Mutating a minibinder against a type 11 methyltransferase

The binder covered a surface of a gammaproteobacterial type 11 methyltransferase made up of several strands and their flanking helices and loops. All structures were computed, and every effect came from comparing predicted interfaces rather than from measurement.

Target sequence: MISIARNKHPDVNFIHGDICEHQITDKYDFITAWDSIWHVPLNEQRNVITKIVEMLNPGGVFIFSFGGTDEQGEHTNSVMGPEVYYSTLGTHGFLQLFIELGCVIRHLEFDQYPELHTYLIVEQSSV

Starting binder, 64 residues: MKKETFEKYAKYLAEKTGLTEEEVKKELEESMNSGYKIPLVSGKNSPKSLVLEINSDGSLKIVR

Predicted complex (target, then binder):
């Protein structure tokens, strides 16, 4: 695999940022990620979404934006500025993942048509 | 997100979560303005909050 290689680096806030090692046990009712998750590496997208869903109370709501492509993918935009990495599971990929996680899909919209900027509103179902 | 849609969903999300519309709008705006932050909030009866930020390697860190 020759995707963008990201070296793990101890950041200033590593102790605060490693939610897997900290076993975040609190649950939340509303989580929002606008124009943010698409910067996560493609191979981490499923893990990040899974962790977010795990942090929802029953009936909790997650809203986030993503690239609404048909297929999963990644790219870097660097034409005239700094290189910026993007990835997505694509619309089908995200829908399939949320259904696998037991969430209810409440809203899906290409909110900048004809651009592929898309968002979902999902709800954690009762266990 | 268009302004009309933002207002519509702030009302919807407030109803679903038990937050006020003002609280929902604040959290949406924080997320939309940051580009790397992921706010997490509890409803009024258990007012907890957390903010995650995406590191350059794609991992999540707690910043609040």
């Amino acid at each position: 695999m020759i995707s963008i290689a990201r070296n793990k680096h101890p950041d200033v806030n590593f102790i605060h940022g490693d939610i897997c090692e900290h076993q975040i046990t609190d649950k939340y009712d509303f989580i929002t990620a606008w124009d943010s998750i698409w910067h996560v590496p493609l191979n981490e997208q499923r893990n990040v979404i899974t962790k977010i869903v795990e942090m929802l109370n029953p009936g909790g709501v997650f809203i986030f934006s993503f690239g609404g492509t048909d297929e999963q993918g990644e790219h870097t935009n660097s034409v005239m500025g700094p290189e910026v990495y993007y990835s997505t599971l694509g619309t089908h990929g995200f829908l399939q993942l949320f259904i696998e996680l037991g969430c209810v899909i409440r809203h899906l919209e290409f909110d900048q048509y004809p651009e592929l900027h898309t968002y979902l509103i999902v709800e954690q179902s009762s266990v | 997100m268009k302004k009309e849609t933002f207002e519509k969903y702030a009302k919807y999300l407030a109803e679903k979560t038990g937050l006020t519309e003002e609280e929902v709008k604040k959290e949406l705006e924080e997320s939309m303005n940051s580009g790397y932050k992921i706010p997490l909030v509890s409803g009024k009866n258990s007012p907890k909050s957390l903010v995650l930020e995406i590191n350059s390697d794609g991992s999540l860190k707690i910043v609040r």

In the starting model, the binder's first strand paired with the target backbone at D29, F30 and T32. Its two helices gathered around target F30, while its other strands reached toward target I24 and V48. Each round was built on and compared with the best design so far, called the reference.

In round 1, introducing K37L and L40Q into the binder greatly decreased its predicted affinity. Both lay on the first strand, where K37 only grazed the target but L40 nestled against target Y28, I31 and M55. The variant could not be placed reliably. A polar amide in that greasy patch was the likelier cause, though neither mutation was tested alone.

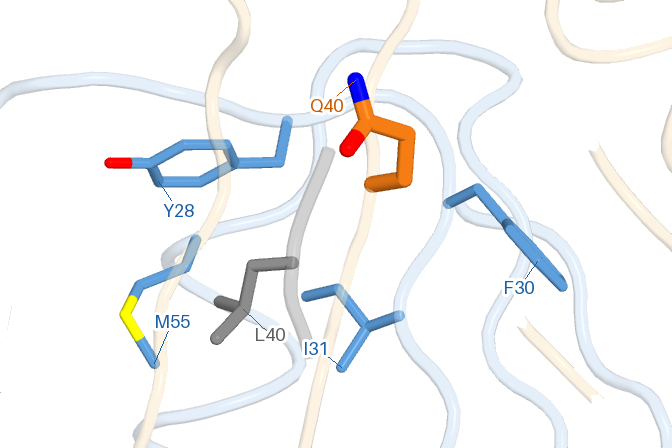
L40Q, overlaid on the earlier pose near target Y28, I31 and M55, with the old side chain gray, the new one orange and target residues blue. Dashes in these pictures mark polar contacts in a single prediction; a bond that most other predictions lack is treated as absent in the text.

Round 2 tried K16R, and predicted affinity roughly matched the reference. On the first helix, lysine had formed a salt bridge with target E123, whereas arginine hydrogen-bonded to the backbone of target P58 and G59. One polar contact apparently paid for the other, and lysine stayed.

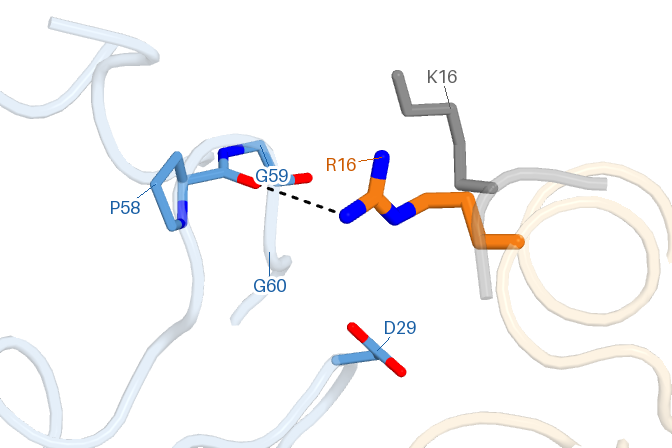
K16R near target P58 and G59, with the old binder overlaid on the new pose.

In round 3, the L40M variant's modelled interaction gained strength. Methionine touched the same target residues as leucine, Y28, I31 and M55, and binder K48 gained a hydrogen bond to the target K27 backbone. The flexible, unbranched chain perhaps fitted the patch better while remaining hydrophobic. This variant became the reference.

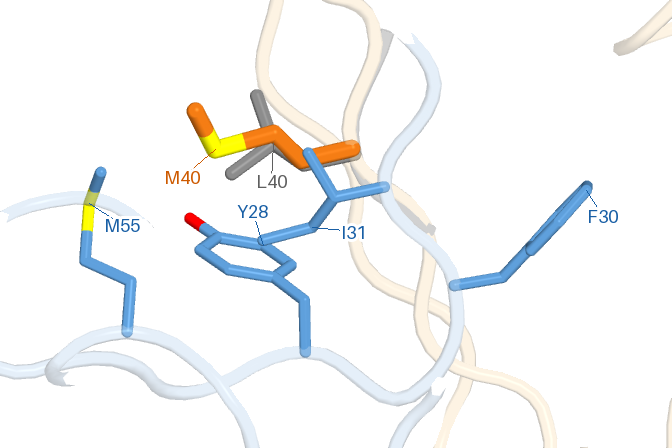
L40M with target Y28, F30, I31 and M55.

With Y9F in round 4, the binder's hold was expected to stay about the same. This first-helix tyrosine had touched target H107 and I121 and hydrogen-bonded to H107. Phenylalanine kept only the I121 contact, suggesting that the hydroxyl contributed little. The mutation was not retained.

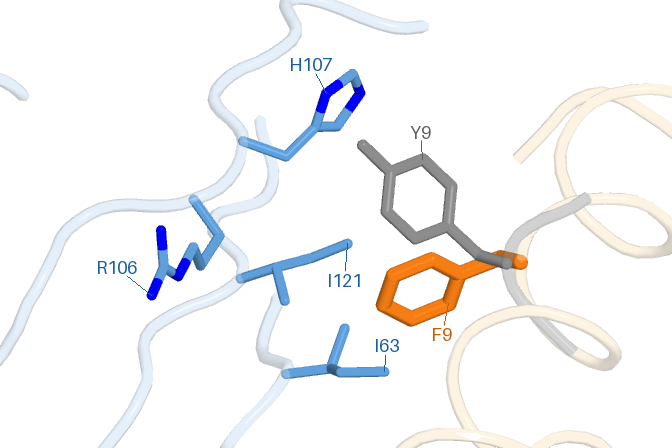
Y9F with target I63, H107 and I121.

Introducing L13K and L52K in round 5 sharply decreased predicted affinity. L13, on the first helix, had rested against target F30 and V61, while L52, on the second strand, only brushed target M55. No dependable complex emerged. Burying charge is costly, and either lysine could have disturbed the interface or the binder's own fold.

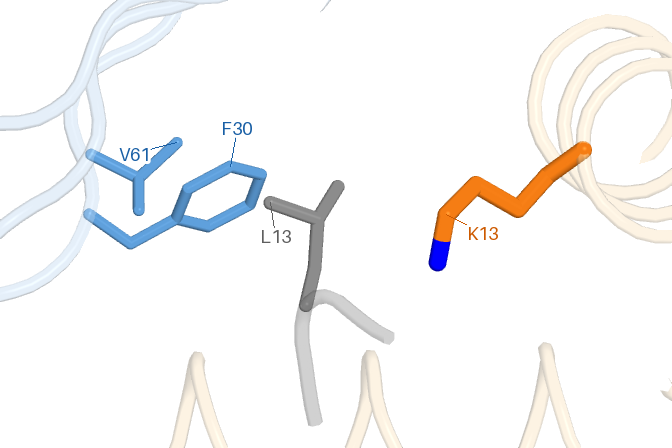
L13K, overlaid on the earlier pose beside target F30 and V61.

Round 6 tested L50F, and computed affinity fell far below the reference. The second-strand leucine had fitted against target I24 and Y28, but phenylalanine touched only Y28, and nearby binder K48 lost its contacts with target D26 and K27. The ring was probably the wrong shape for this space, despite being hydrophobic.

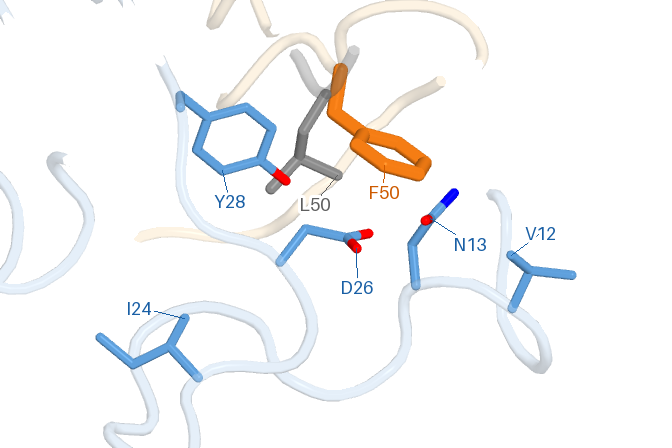
L50F with target I24, D26 and Y28.

The K48Y variant of round 7 lost much of its predicted binding strength. On the same strand, lysine had lain along target D26 and Y28 and bonded to the K27 backbone. Tyrosine kept only Y28, and binder K37 and I38 lost contacts too. A flexible, positive side chain seemed better suited to the acidic D26.

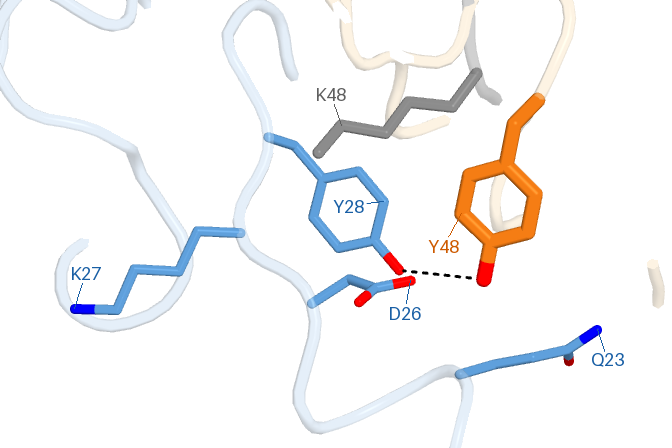
K48Y with target D26, K27 and Y28.

With L28E in round 8, the hold was predicted to loosen severely. L28, on the second helix, had leaned on target F30, and the glutamate variant found no convincing pose. A carboxylate beside that aromatic ring would probably shed water without gaining a partner.

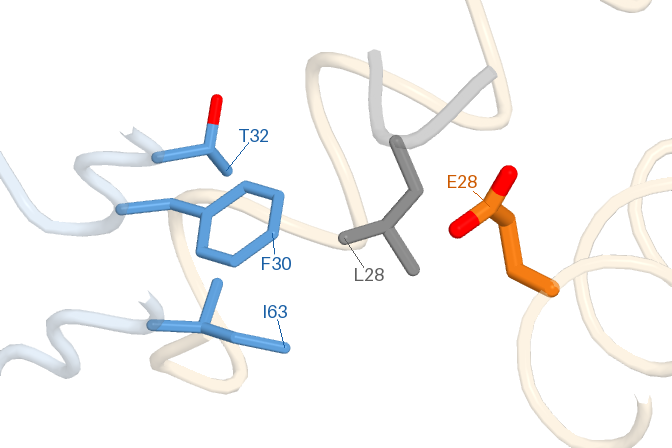
L28E, overlaid on the earlier pose near target F30, T32 and I63.

Introducing S42I in round 9 greatly decreased predicted affinity. This first-strand serine had only skimmed target K27, Y28 and D29, yet isoleucine left the binding arrangement uncertain. A lightly touching residue may still occupy a spot with no room for anything larger.

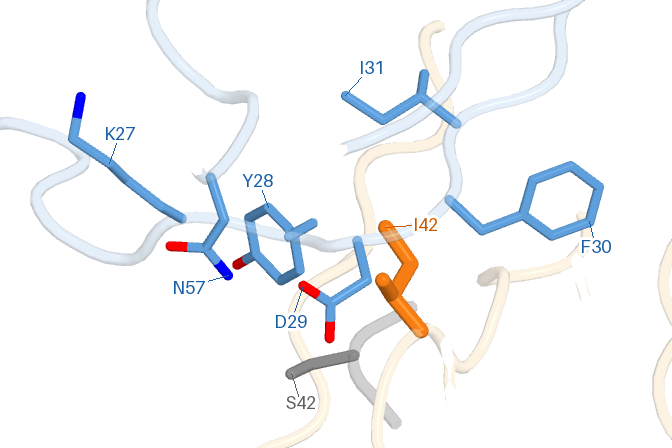
S42I, overlaid on the earlier pose near target K27, Y28 and D29.

Round 10 tried G35H, and modelled affinity increased. The loop glycine had hardly met target W34, D35 and S36. Histidine settled against D35, and binder Y12 gained contact with target V61. A polar ring plausibly suited this acidic neighbor and added surface where there had been no side chain. G35H joined the reference.

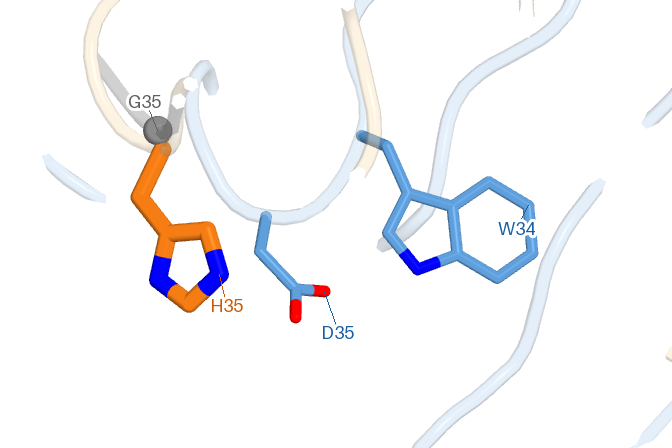
G35H with target W34 and D35.

In round 11, the variant carrying Y12E and M40L lost predicted strength. Y12, on the first helix, had touched target V61 and hydrogen-bonded to E123, whereas glutamate made no lasting contact and might have been repelled by E123. Leucine kept methionine's partners but reversed an earlier gain. Either mutation could have contributed, and both were dropped.

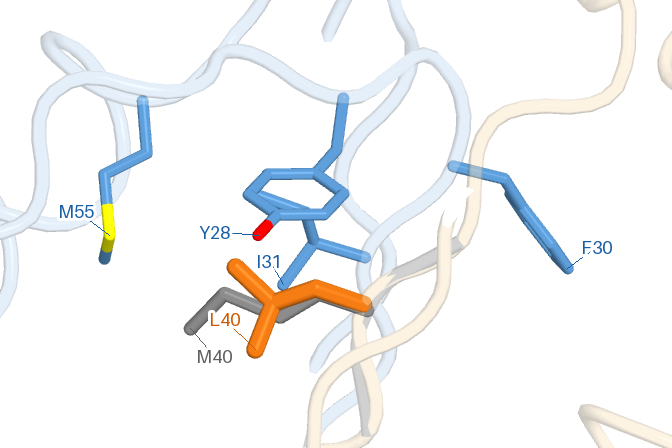
M40L with target Y28, F30, I31 and M55.

With Y9L and P39H in round 12, the hold was predicted to tighten greatly. Leucine gave up tyrosine's contacts with target R106 and H107, kept I121 and reached I63, perhaps fitting these aliphatic residues better. Binder H39 preserved proline's backbone bond to target T32 and, having a backbone NH, may have made the first strand more regular. Binder K16 and S42 also gained hydrogen bonds to the backbone of target G59 and K27, respectively. The credit could not be divided, and both mutations entered the reference.

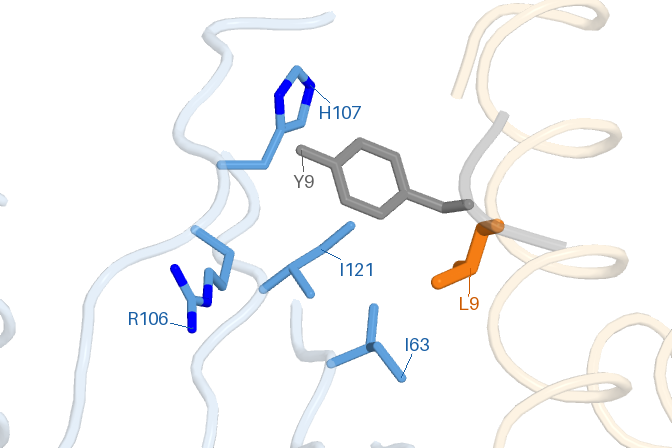
Y9L with target I63, R106, H107 and I121.

Introducing T17L and L60I in round 13 decreased predicted affinity. On the first helix, leucine kept threonine's contacts with target D29 and F30. On the third strand, where L60 had scarcely touched the target, isoleucine met target I19 and V48 and paired with the nearby backbone. However, the new bonds from binder K16 and S42 vanished. Added contacts did not guarantee improvement, and neither mutation was kept.

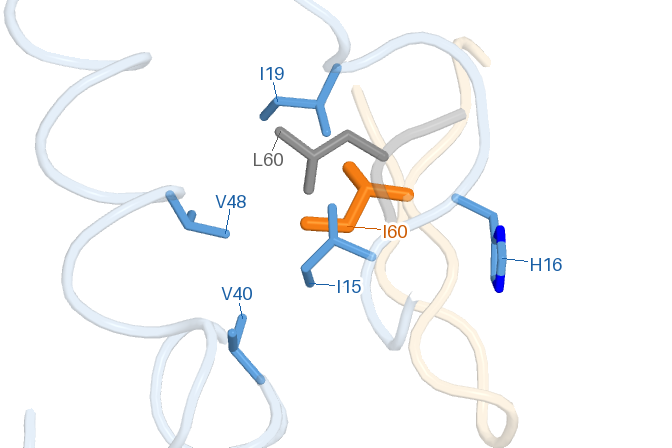
L60I with target H16, I19 and V48.

Round 14 combined H39K and S42F, and computed affinity dropped far below the reference. Lysine preserved the backbone pairing with target T32. Phenylalanine spread over target D26, K27 and Y28 but lost serine's bond to K27, and binder K48 lost touch with D26. Given the S42I result, bulk at position 42 was the stronger suspect.

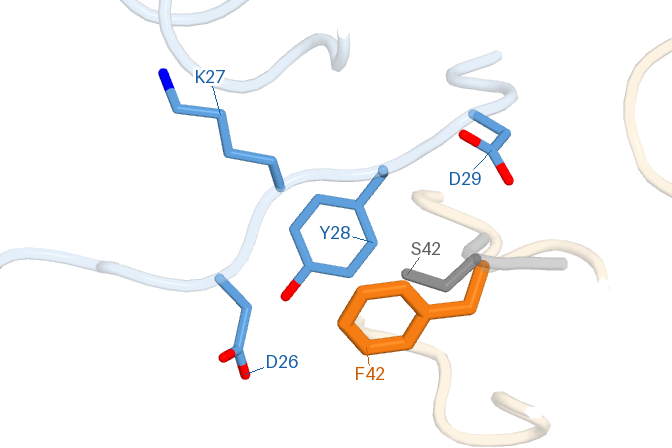
S42F with target D26, K27, Y28 and D29.

In round 15, the variant with K2Q and Y12H kept about the same predicted strength. Near the binder's N-terminus, glutamine replaced a salt bridge to target E109 with a hydrogen bond, while histidine lost tyrosine's bond to target E123. Neither original interaction appeared essential, and the reference stood.

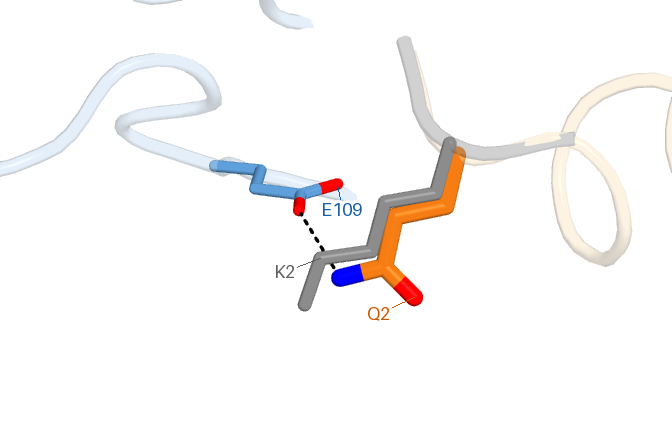
K2Q with target E109.

With S31N and D57N in round 16, the hold was expected to change little. On the second helix, asparagine kept serine's hydrogen bond to target T32 and added bonds to the A33 and W34 backbone, while loop position 57 stayed peripheral. The extra bonds may only have replaced bonds to water. Neither mutation was adopted.

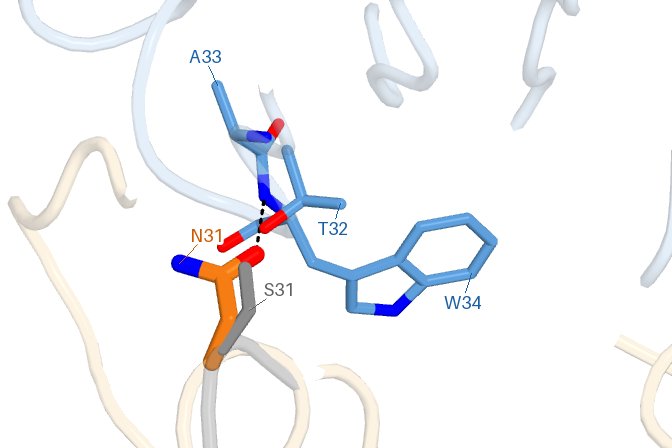
S31N with target T32, A33 and W34.

Introducing K2R in round 17 left predicted affinity essentially unchanged. Arginine formed the same salt bridge with target E109, so the two positive side chains seemed interchangeable, and lysine remained.

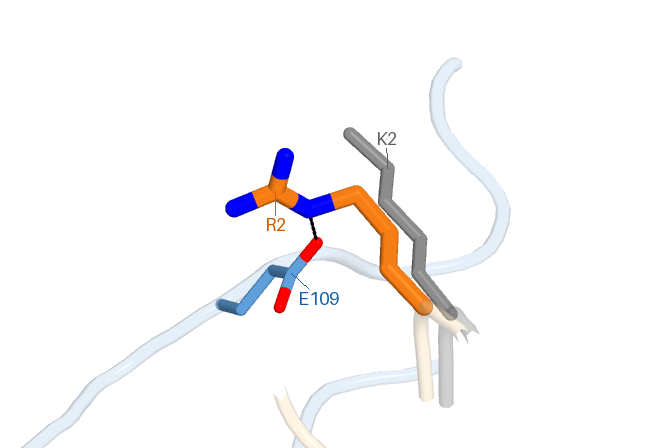
K2R with target E109.

Round 18 tested H39Y, and modelled affinity was level with the reference. Both residues bonded to target T32 through the backbone, which probably explained the tolerance. Histidine was kept.

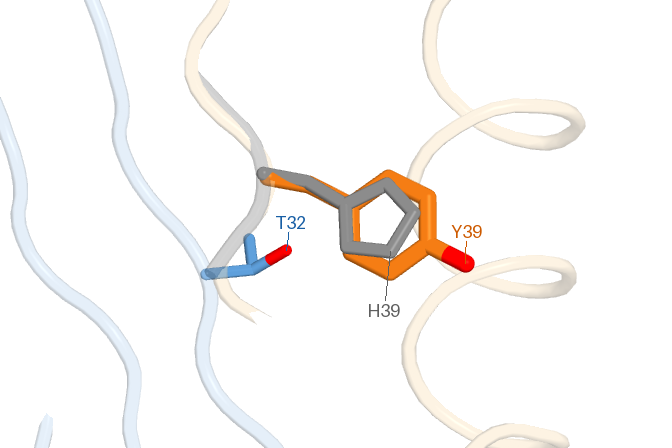
H39Y with target T32.

In round 19, the I38K variant's predicted interaction weakened drastically. This first-strand isoleucine had sat among target A33, I37 and I52, and with lysine no trustworthy pose was found. The charge probably could not be accommodated in so nonpolar a site.

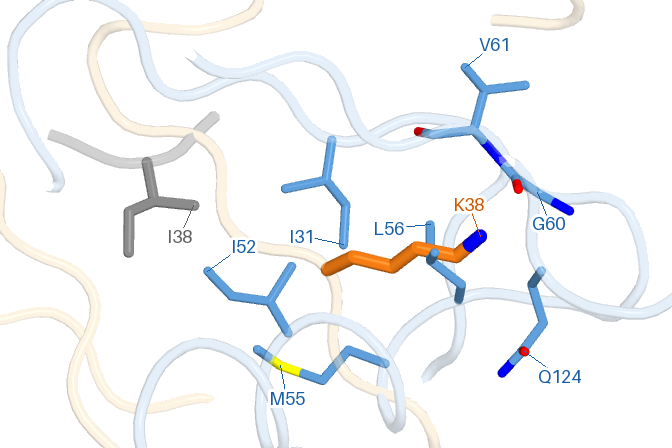
I38K, overlaid on the earlier pose near target I31, I52 and M55.

The best design was therefore the round 12 variant, carrying Y9L, G35H, P39H and L40M. Its interface was modelled with confidence, and its predicted binding was far better than at the start.

Final binder: MKKETFEKLAKYLAEKTGLTEEEVKKELEESMNSHYKIHMVSGKNSPKSLVLEINSDGSLKIVR

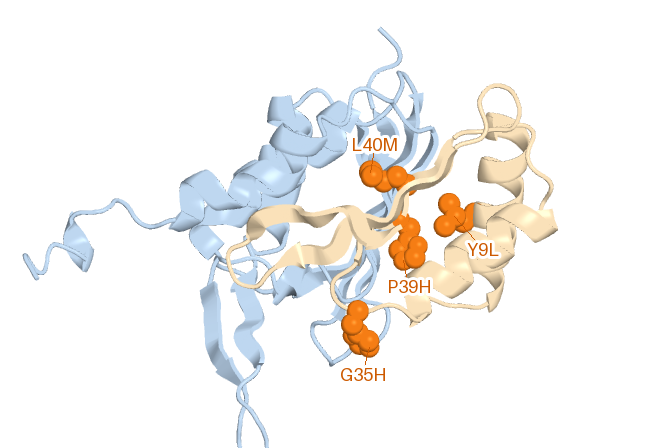
The final complex, with the target pale blue, the binder pale orange and side chains that differ from the start shown as orange spheres.

Overall, the predictions favored a binder strand paired with target D29, F30 and T32 and flanked by well-fitted hydrophobic side chains. These were binder I38 against target A33, I37 and I52, M40 against target Y28, I31 and M55, and L50 against target I24 and Y28. On the helices, they favored leucines at 13 and 28 near target F30, and leucine at 9, tested only together with histidine at 39. Around this core, they preferred a small serine at binder position 42, lysine at 48 and histidine over glycine at 35, while positions 2, 12, 16, 31 and 39 tolerated some substitutions. The changes to avoid were charged or polar groups in the hydrophobic patches, bulk at 42, and aromatic rings at 48 or 50.